Designing a minibinder for an Erwinia PIR superfamily protein

The target is a PIR superfamily protein from Erwinia, or possibly one domain of it. The binder is a helical miniprotein of 94 residues.

Target sequence: MQNDDSKRCLNISPVKEVSACLHSSEMEKKREYNNAYTAFIKNINLNKKDFINYDDVINGISKAKEFYDGYIRNECFAFASQLIKDSPAYQGIYSQCMINFYRQRIDFYKTYDFE

Starting binder: SDAIGDIVEDIKRMSPEDSNALSFLLILALNNGDDDDDAVDALKKAASQAKKESPDPVARRLFQRLLDVADTEDDPATILQFISFIQQFLAEQR

Here is the predicted structure of the unmutated complex.
């Protein structure tokens, strides 16, 4: 699934401005991602009595976010590393990669149902 | 004319910075569309802007060759396969 932010940013020139546009989009998507996580945790807490093993659920979800954050940073670093390190293009590809991972996890937080 | 051969020769003569910028635009285009027409439109727009702004005549010629392929070929999937080949070649050169 393609990223609409990438399409929007490609209308801008030069490469440095496309990269800056992607970085701004990444920061916005990161905020949405953290908000989705917070809302997910809040919903679990509001329904705390419905969980037999609430502490394990919360600890697992919290650790999963920590590992996901690390996983995506390293994956996107590797993907961007096919370009000249620290170039605007490198930074832009890193941001596009991060946006895509944030979108996937936002979808997970919004659609996952514990019952 | 052998469009692939001409593009490969232009790539070999490009500066690393221009080659890097080309890779950036191709990766974005290939990853950008819900359908192939959107991806081709994004590629054409990006290549046109990159051509206008490049001071290097080799890079300008290469961007024009990409635009010519995108304008001549009717099938967007074929255009994207061609672009994927160019991106793969760029990645192997580095």
């Amino acid at each position: 699934m393609q990223n609409d932010d990438s399409k929007r940013c490609l209308n801008i020139s030069p490469v440095k401005e496309v990269s800056a546009c992607l970085h701004s989009s990444e920061m916005e998507k990161k905020r949405e991602y953290n908000n989705a996580y917070t809302a997910f945790i809040k919903n679990i807490n509001l329904n705390k009595k419905d969980f037999i093993n609430y502490d394990d659920v919360i600890n697992g979800i919290s650790k999963a976010k920590e590992f996901y954050d690390g996983y995506i940073r390293n994956e996107c670093f590797a993907f961007a590393s096919q370009l000249i390190k620290d170039s605007p293009a490198y930074q832009g590809i890193y941001s596009q990669c991060m946006i895509n991972f944030y979108r996937q996890r936002i979808d997970f937080y919004k659609t996952y149902d514990f019952e | 004319s052998d469009a692939i051969g001409d593009i490969v020769e232009d790539i070999k003569r490009m500066s690393p910075e221009d080659s890097n910028a080309l890779s950036f635009l191709l990766i974005l285009a290939l990853n950008n569309g819900d359908d192939d027409d959107d991806a081709v439109d994004a590629l054409k727009k990006a290549a046109s802007q990159a051509k206008k702004e490049s001071p290097d005549p080799v890079a300008r010629r290469l961007f024009q060759r990409l635009l010519d392929v995108a304008d001549t070929e009717d099938d967007p999937a074929t255009i994207l396969q061609f672009i994927s080949f160019i991106q793969q070649f760029l990645a192997e050169q580095r």

The site is mostly helical. A hydrophobic patch including target L10, V15, V18, L22, F79 and I93 is bordered by K7 and by loops carrying S13, L83, I84 and S87. The binder lays its second helix across this patch, with its third alongside. Each mutant is built on the best design so far, called the template. All structures and outcomes here come from computational predictions of the interface, and none has been measured.

The first mutant is N20F/N32G. Binder N20 rests against target L83 and I84, hydrogen bonding to the I84 backbone and to S87, while binder N32 touches target K7. Against the template, this mutant loses on predicted affinity. It has no reliable placement on the target. Phenylalanine cannot make those side-chain hydrogen bonds and glycine tends to weaken helices, so either could be responsible.

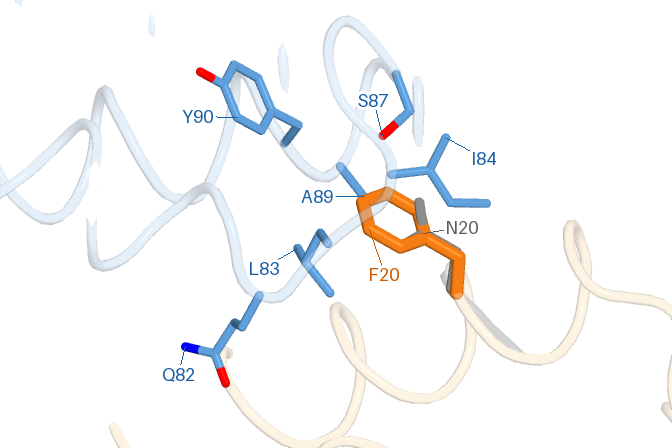
N20F overlaid on the template's pose near target L83, I84 and S87, with the old side chain gray, the new one orange and target residues blue. The close-ups each come from a single predicted structure, whose polar contacts are dashed; the text counts only contacts that most of the models share.

Next is F24M/N31M. Binder F24 sits among target V15, V18, L22, A89, G92 and I93, while binder N31 only grazes target N3, F79 and Q96. Grafting the pair onto the template improves its predicted grip, and both changes are kept. M24 gives up target L22 and G92, but M31 now lies against target F79, Q96 and C97. That added nonpolar contact may outweigh the loss.

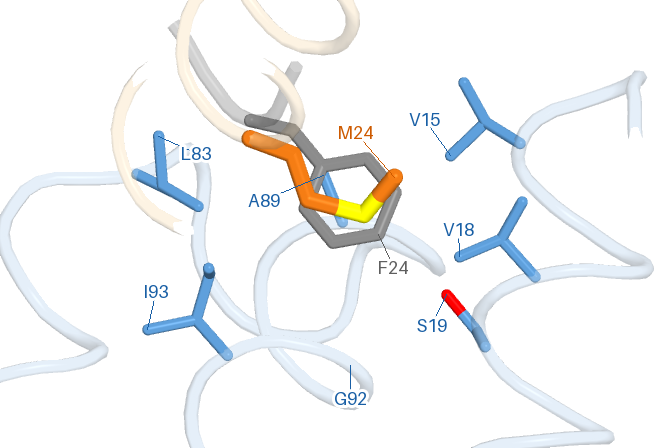
F24M among target V15, V18, A89 and I93.

N20E/I27Y alters the hydrogen-bonding asparagine and binder I27, which touches target F79, Q82 and I93. The pair is predicted to make the binder far less potent. No dependable pose emerges. Glutamate may be too long for the target loop, or tyrosine too bulky for the isoleucine's space.

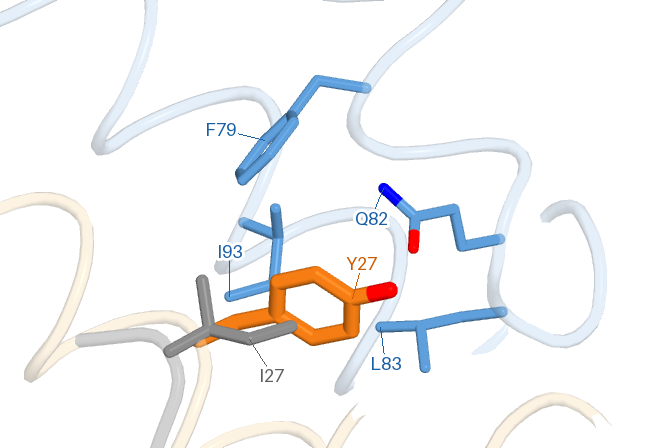
I27Y beside target F79, Q82, L83 and I93.

L28D/M31W replaces binder L28, which contacts target L10, L22, I93 and Q96, and the methionine beside target F79. The mutant underperforms the template by a wide predicted margin. Its position on the target is uncertain. Burying an aspartate among hydrophobic residues is probably costly, and tryptophan may add crowding.

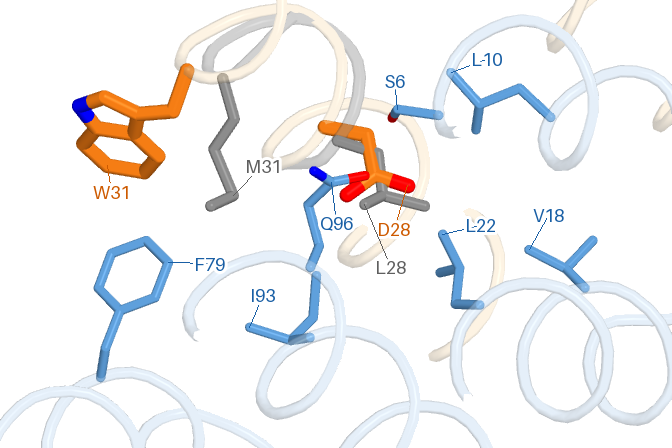
L28D/M31W overlaid on the template's pose near target L10, L22, F79 and I93.

In the current template, binder N32 hydrogen bonds to target S6. Once N32V is made, the binder is expected to grip much more tightly, and this becomes the template. V32 nestles against target N3, K7 and Q96, and its backbone hydrogen bonds to N3. Polar side chains have nonpolar stems, and covering these seems worth more than the lost bond.

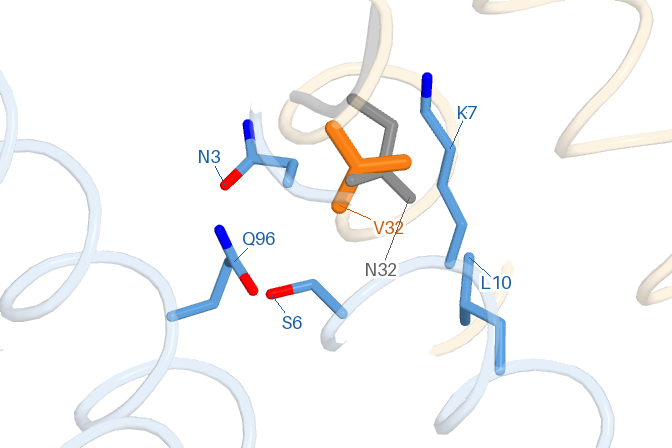
N32V near target N3, S6, K7 and Q96.

L28A trims the binder leucine that reaches target L10 and L22. This mutant loses heavily on predicted affinity. It cannot be placed with confidence. Alanine is nonpolar and favors helices, so the likely problem is the empty space it leaves.

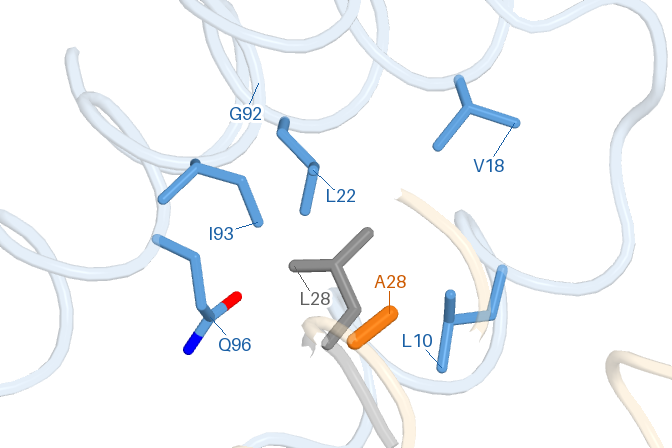
L28A overlaid on the template's pose near target L10, L22, I93 and Q96.

S23T/M24F changes binder S23, which brushes target L83, and binder M24, which touches target V15, V18, A89 and I93. Grafting these on loosens the predicted grip. T23 meets target L83 and F24 reaches G92, but position 24 loses target V15, and binder I27 and L28 lose target Q82 and I93, respectively. The helix may sit less comfortably, though neither change is isolated.

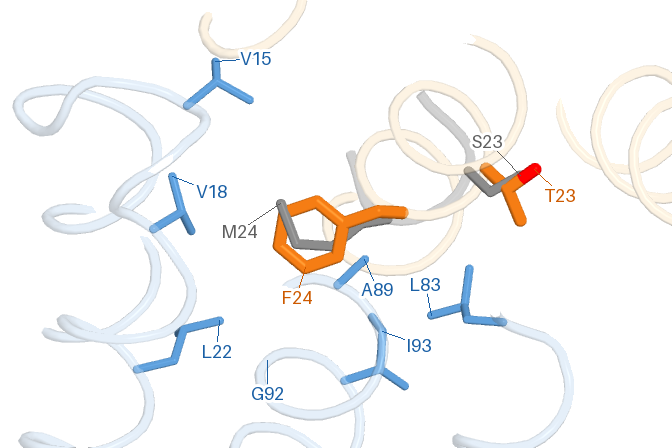
S23T/M24F near target V15, V18, L83 and I93.

M24F/K45L pairs the same return to phenylalanine with a change at binder K45, a third-helix residue that skims target N11. The pair is predicted to make the binder more potent, and both changes carry forward. F24 regains target L22 and G92 while keeping V15, and L45 settles against target L10 and N11. Both plausibly bury more nonpolar surface, so the credit cannot be divided.

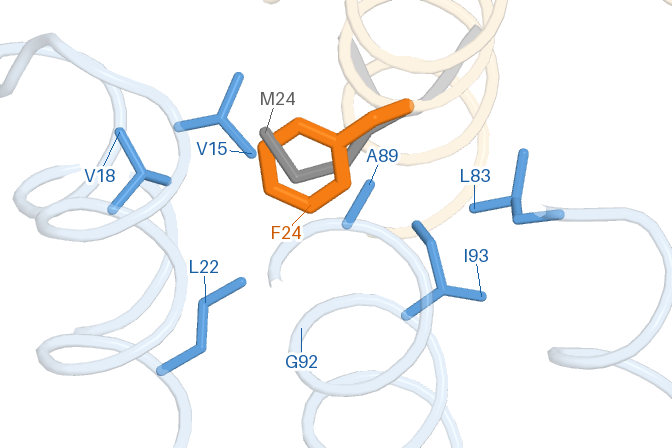
M24F among target V15, V18, L22, G92 and I93.

V32R/E53S replaces the binder valine touching target N3, K7 and Q96, along with binder E53, which touches target S13. In the prediction, it underperforms the template. R32 forms a salt bridge with target D4 and S53 hydrogen bonds to target S13. However, the arginine loses N3 and Q96 and brings its positive charge close to K7, which may cancel those gains.

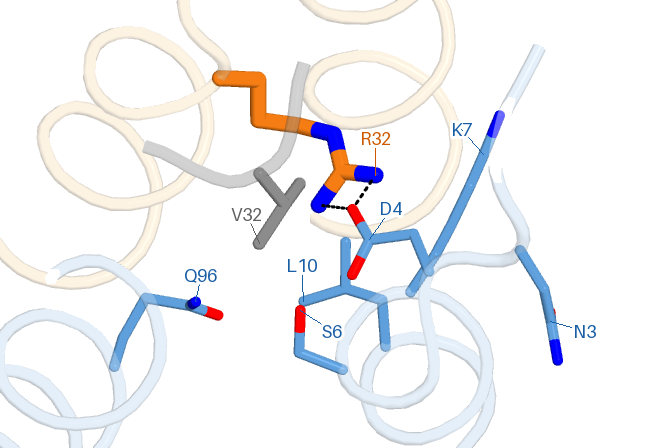
V32R near target N3, D4, K7 and Q96.

Binder P16 makes only glancing contact with target I84. With P16R, the binder is expected to grip more loosely than the template. R16 does lie against I84, but binder R94 loses its own contact there. The arginines may be competing for one spot.

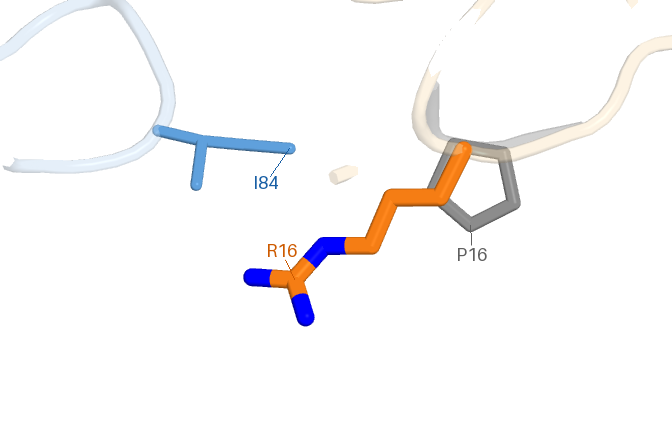
P16R beside target I84.

D34N/A42T changes binder D34, a loop residue that touches target Q2 and forms a salt bridge with target K7, and binder A42, which grazes target L10. The mutant loses badly on predicted affinity. Neither new side chain makes much contact, and the salt bridge is gone. Removing that charge is a plausible cause, though threonine may contribute.

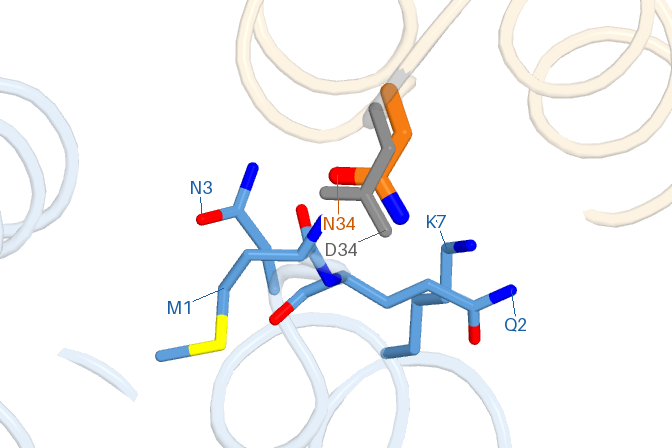
D34N near target Q2, N3 and K7.

N20D/L45K alters the binder asparagine bonded to target I84 and S87 and the leucine beside target L10 and N11. Grafting these on greatly loosens the predicted grip. D20 keeps the asparagine's contacts, while K45 loses L10 and hardly reaches N11. The missing leucine may explain it, but an aspartate could also pay a price for being shielded from water.

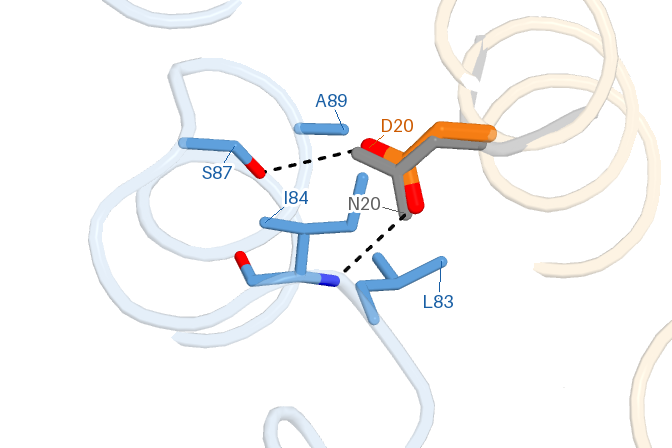
N20D near target L83, I84, S87 and A89.

P16V/F24V swaps the binder proline near target I84 and the phenylalanine in the hydrophobic patch. The pair is predicted to leave the binder far less potent. No trustworthy pose is found. Valine is probably too short to fill the hollow at position 24, though the proline change is not tested separately.

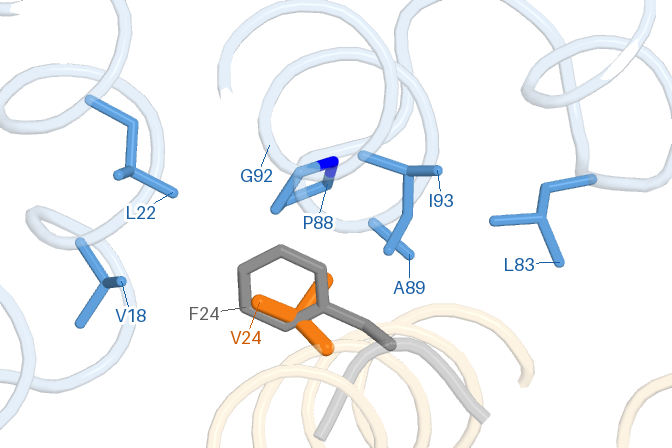
F24V near target V18, L22, A89 and I93.

A50L enlarges a binder alanine with no consistent target contact. The mutant falls far short of the template in predicted binding. L50 merely brushes target V15, while binder I27, Q49 and R94 each lose an interaction. The extra bulk may disturb the fit, but the contacts do not explain so large a drop.

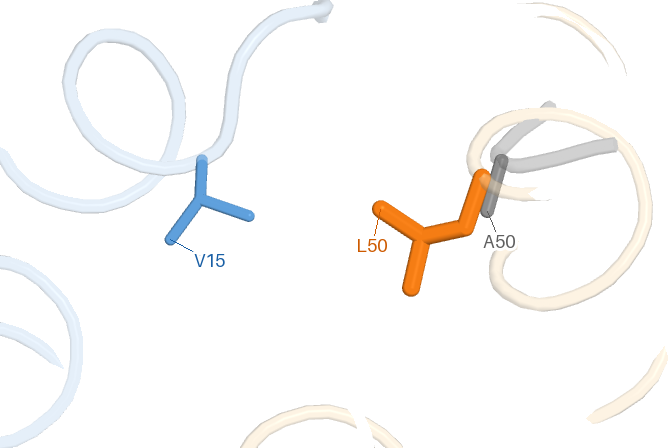
A50L near target V15.

Binder R94, at the chain's end, hydrogen bonds to the backbone of target Q82 and leans on target I84. Once R94N is made, the binder is expected to hold on more loosely. N94 has no lasting contact with the target, probably because it lacks arginine's reach.

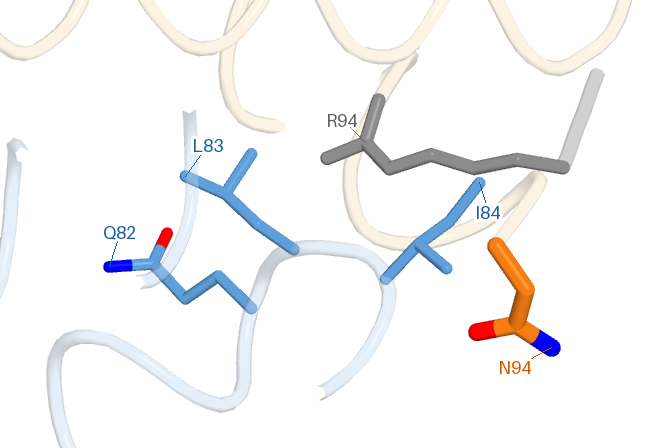
R94N near target Q82, L83 and I84.

A21K/F24Y changes binder A21, which skims target V15, and adds a hydroxyl to the ring lying against target V18, L22 and I93. This mutant loses by a large margin on predicted affinity. Its binding pose is unresolved. The hydroxyl may be buried without a partner, or the lysine may crowd the interface.

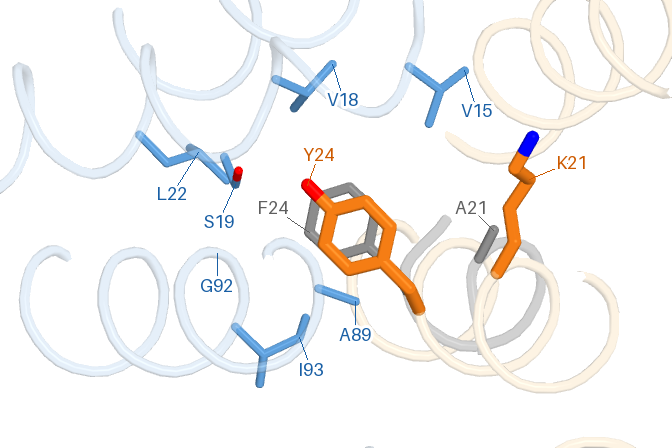
A21K/F24Y near target V15, V18, L22 and I93.

N20F now appears alone, replacing the binder asparagine bonded to target I84 and S87. Grafting it on sharply loosens the predicted grip. F20 touches target I84, S87 and A89, but both hydrogen bonds disappear, and binder F24 loses target L22. This loop seems to need a polar partner more than added bulk.

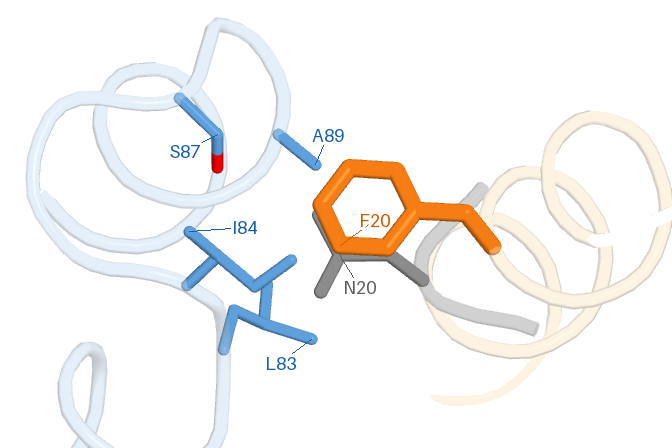
N20F beside target L83, I84, S87 and A89.

A42L lengthens the binder alanine that grazes target L10. The change is predicted to make the binder more potent, and it is kept. L42 lies against target K7 and L10, although binder L45 gives up L10. Leucine probably fills a gap that alanine leaves open and that the earlier threonine did not span.

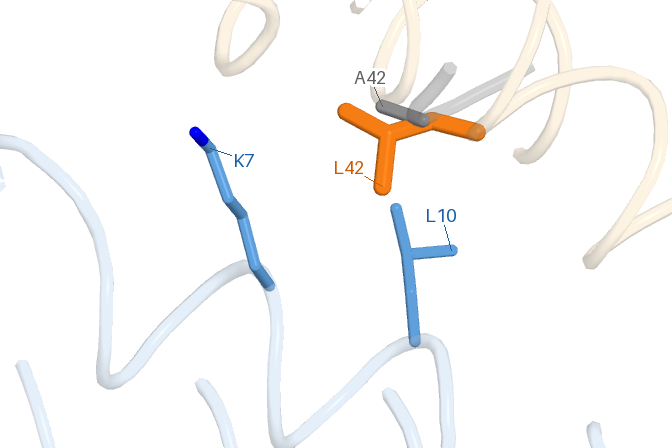
A42L beside target K7 and L10.

That mutant is the best design overall. It differs from the start by N31M/N32V/A42L/K45L, with a confidently modelled interface and much stronger predicted binding.

Final binder: SDAIGDIVEDIKRMSPEDSNALSFLLILALMVGDDDDDAVDLLKLAASQAKKESPDPVARRLFQRLLDVADTEDDPATILQFISFIQQFLAEQR

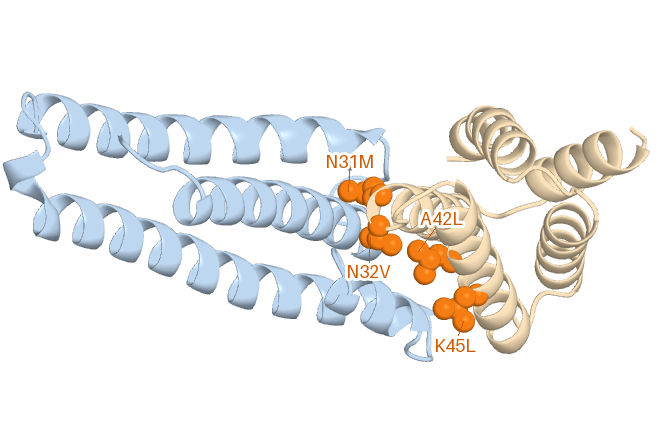
The final complex, with the target pale blue, the binder pale orange and side chains that differ from the start as orange spheres.

For this target, the predictions favor a well-filled hydrophobic core on the binder's second helix: F24 against target V18, L22 and I93 (methionine also appears workable), I27 and M31 against target F79, and a full-sized leucine at 28 against target L10 and L22. They also favor nonpolar side chains at the edge, with binder V32 near target N3 and Q96, L42 over target K7 and L10, and L45 beside target N11.

Around that core, they favor keeping specific polar partners: binder N20 for target I84 and S87, the long R94 for the target Q82 backbone, and probably an acid at 34, which joins binder D38 in pairing with target K7. They disfavor shrinking position 28, phenylalanine at 20, arginine at 16 and leucine at 50. With less certainty, since these come from paired changes, they also disfavor charged or hydroxyl-bearing side chains in the core and a positive charge next to target K7.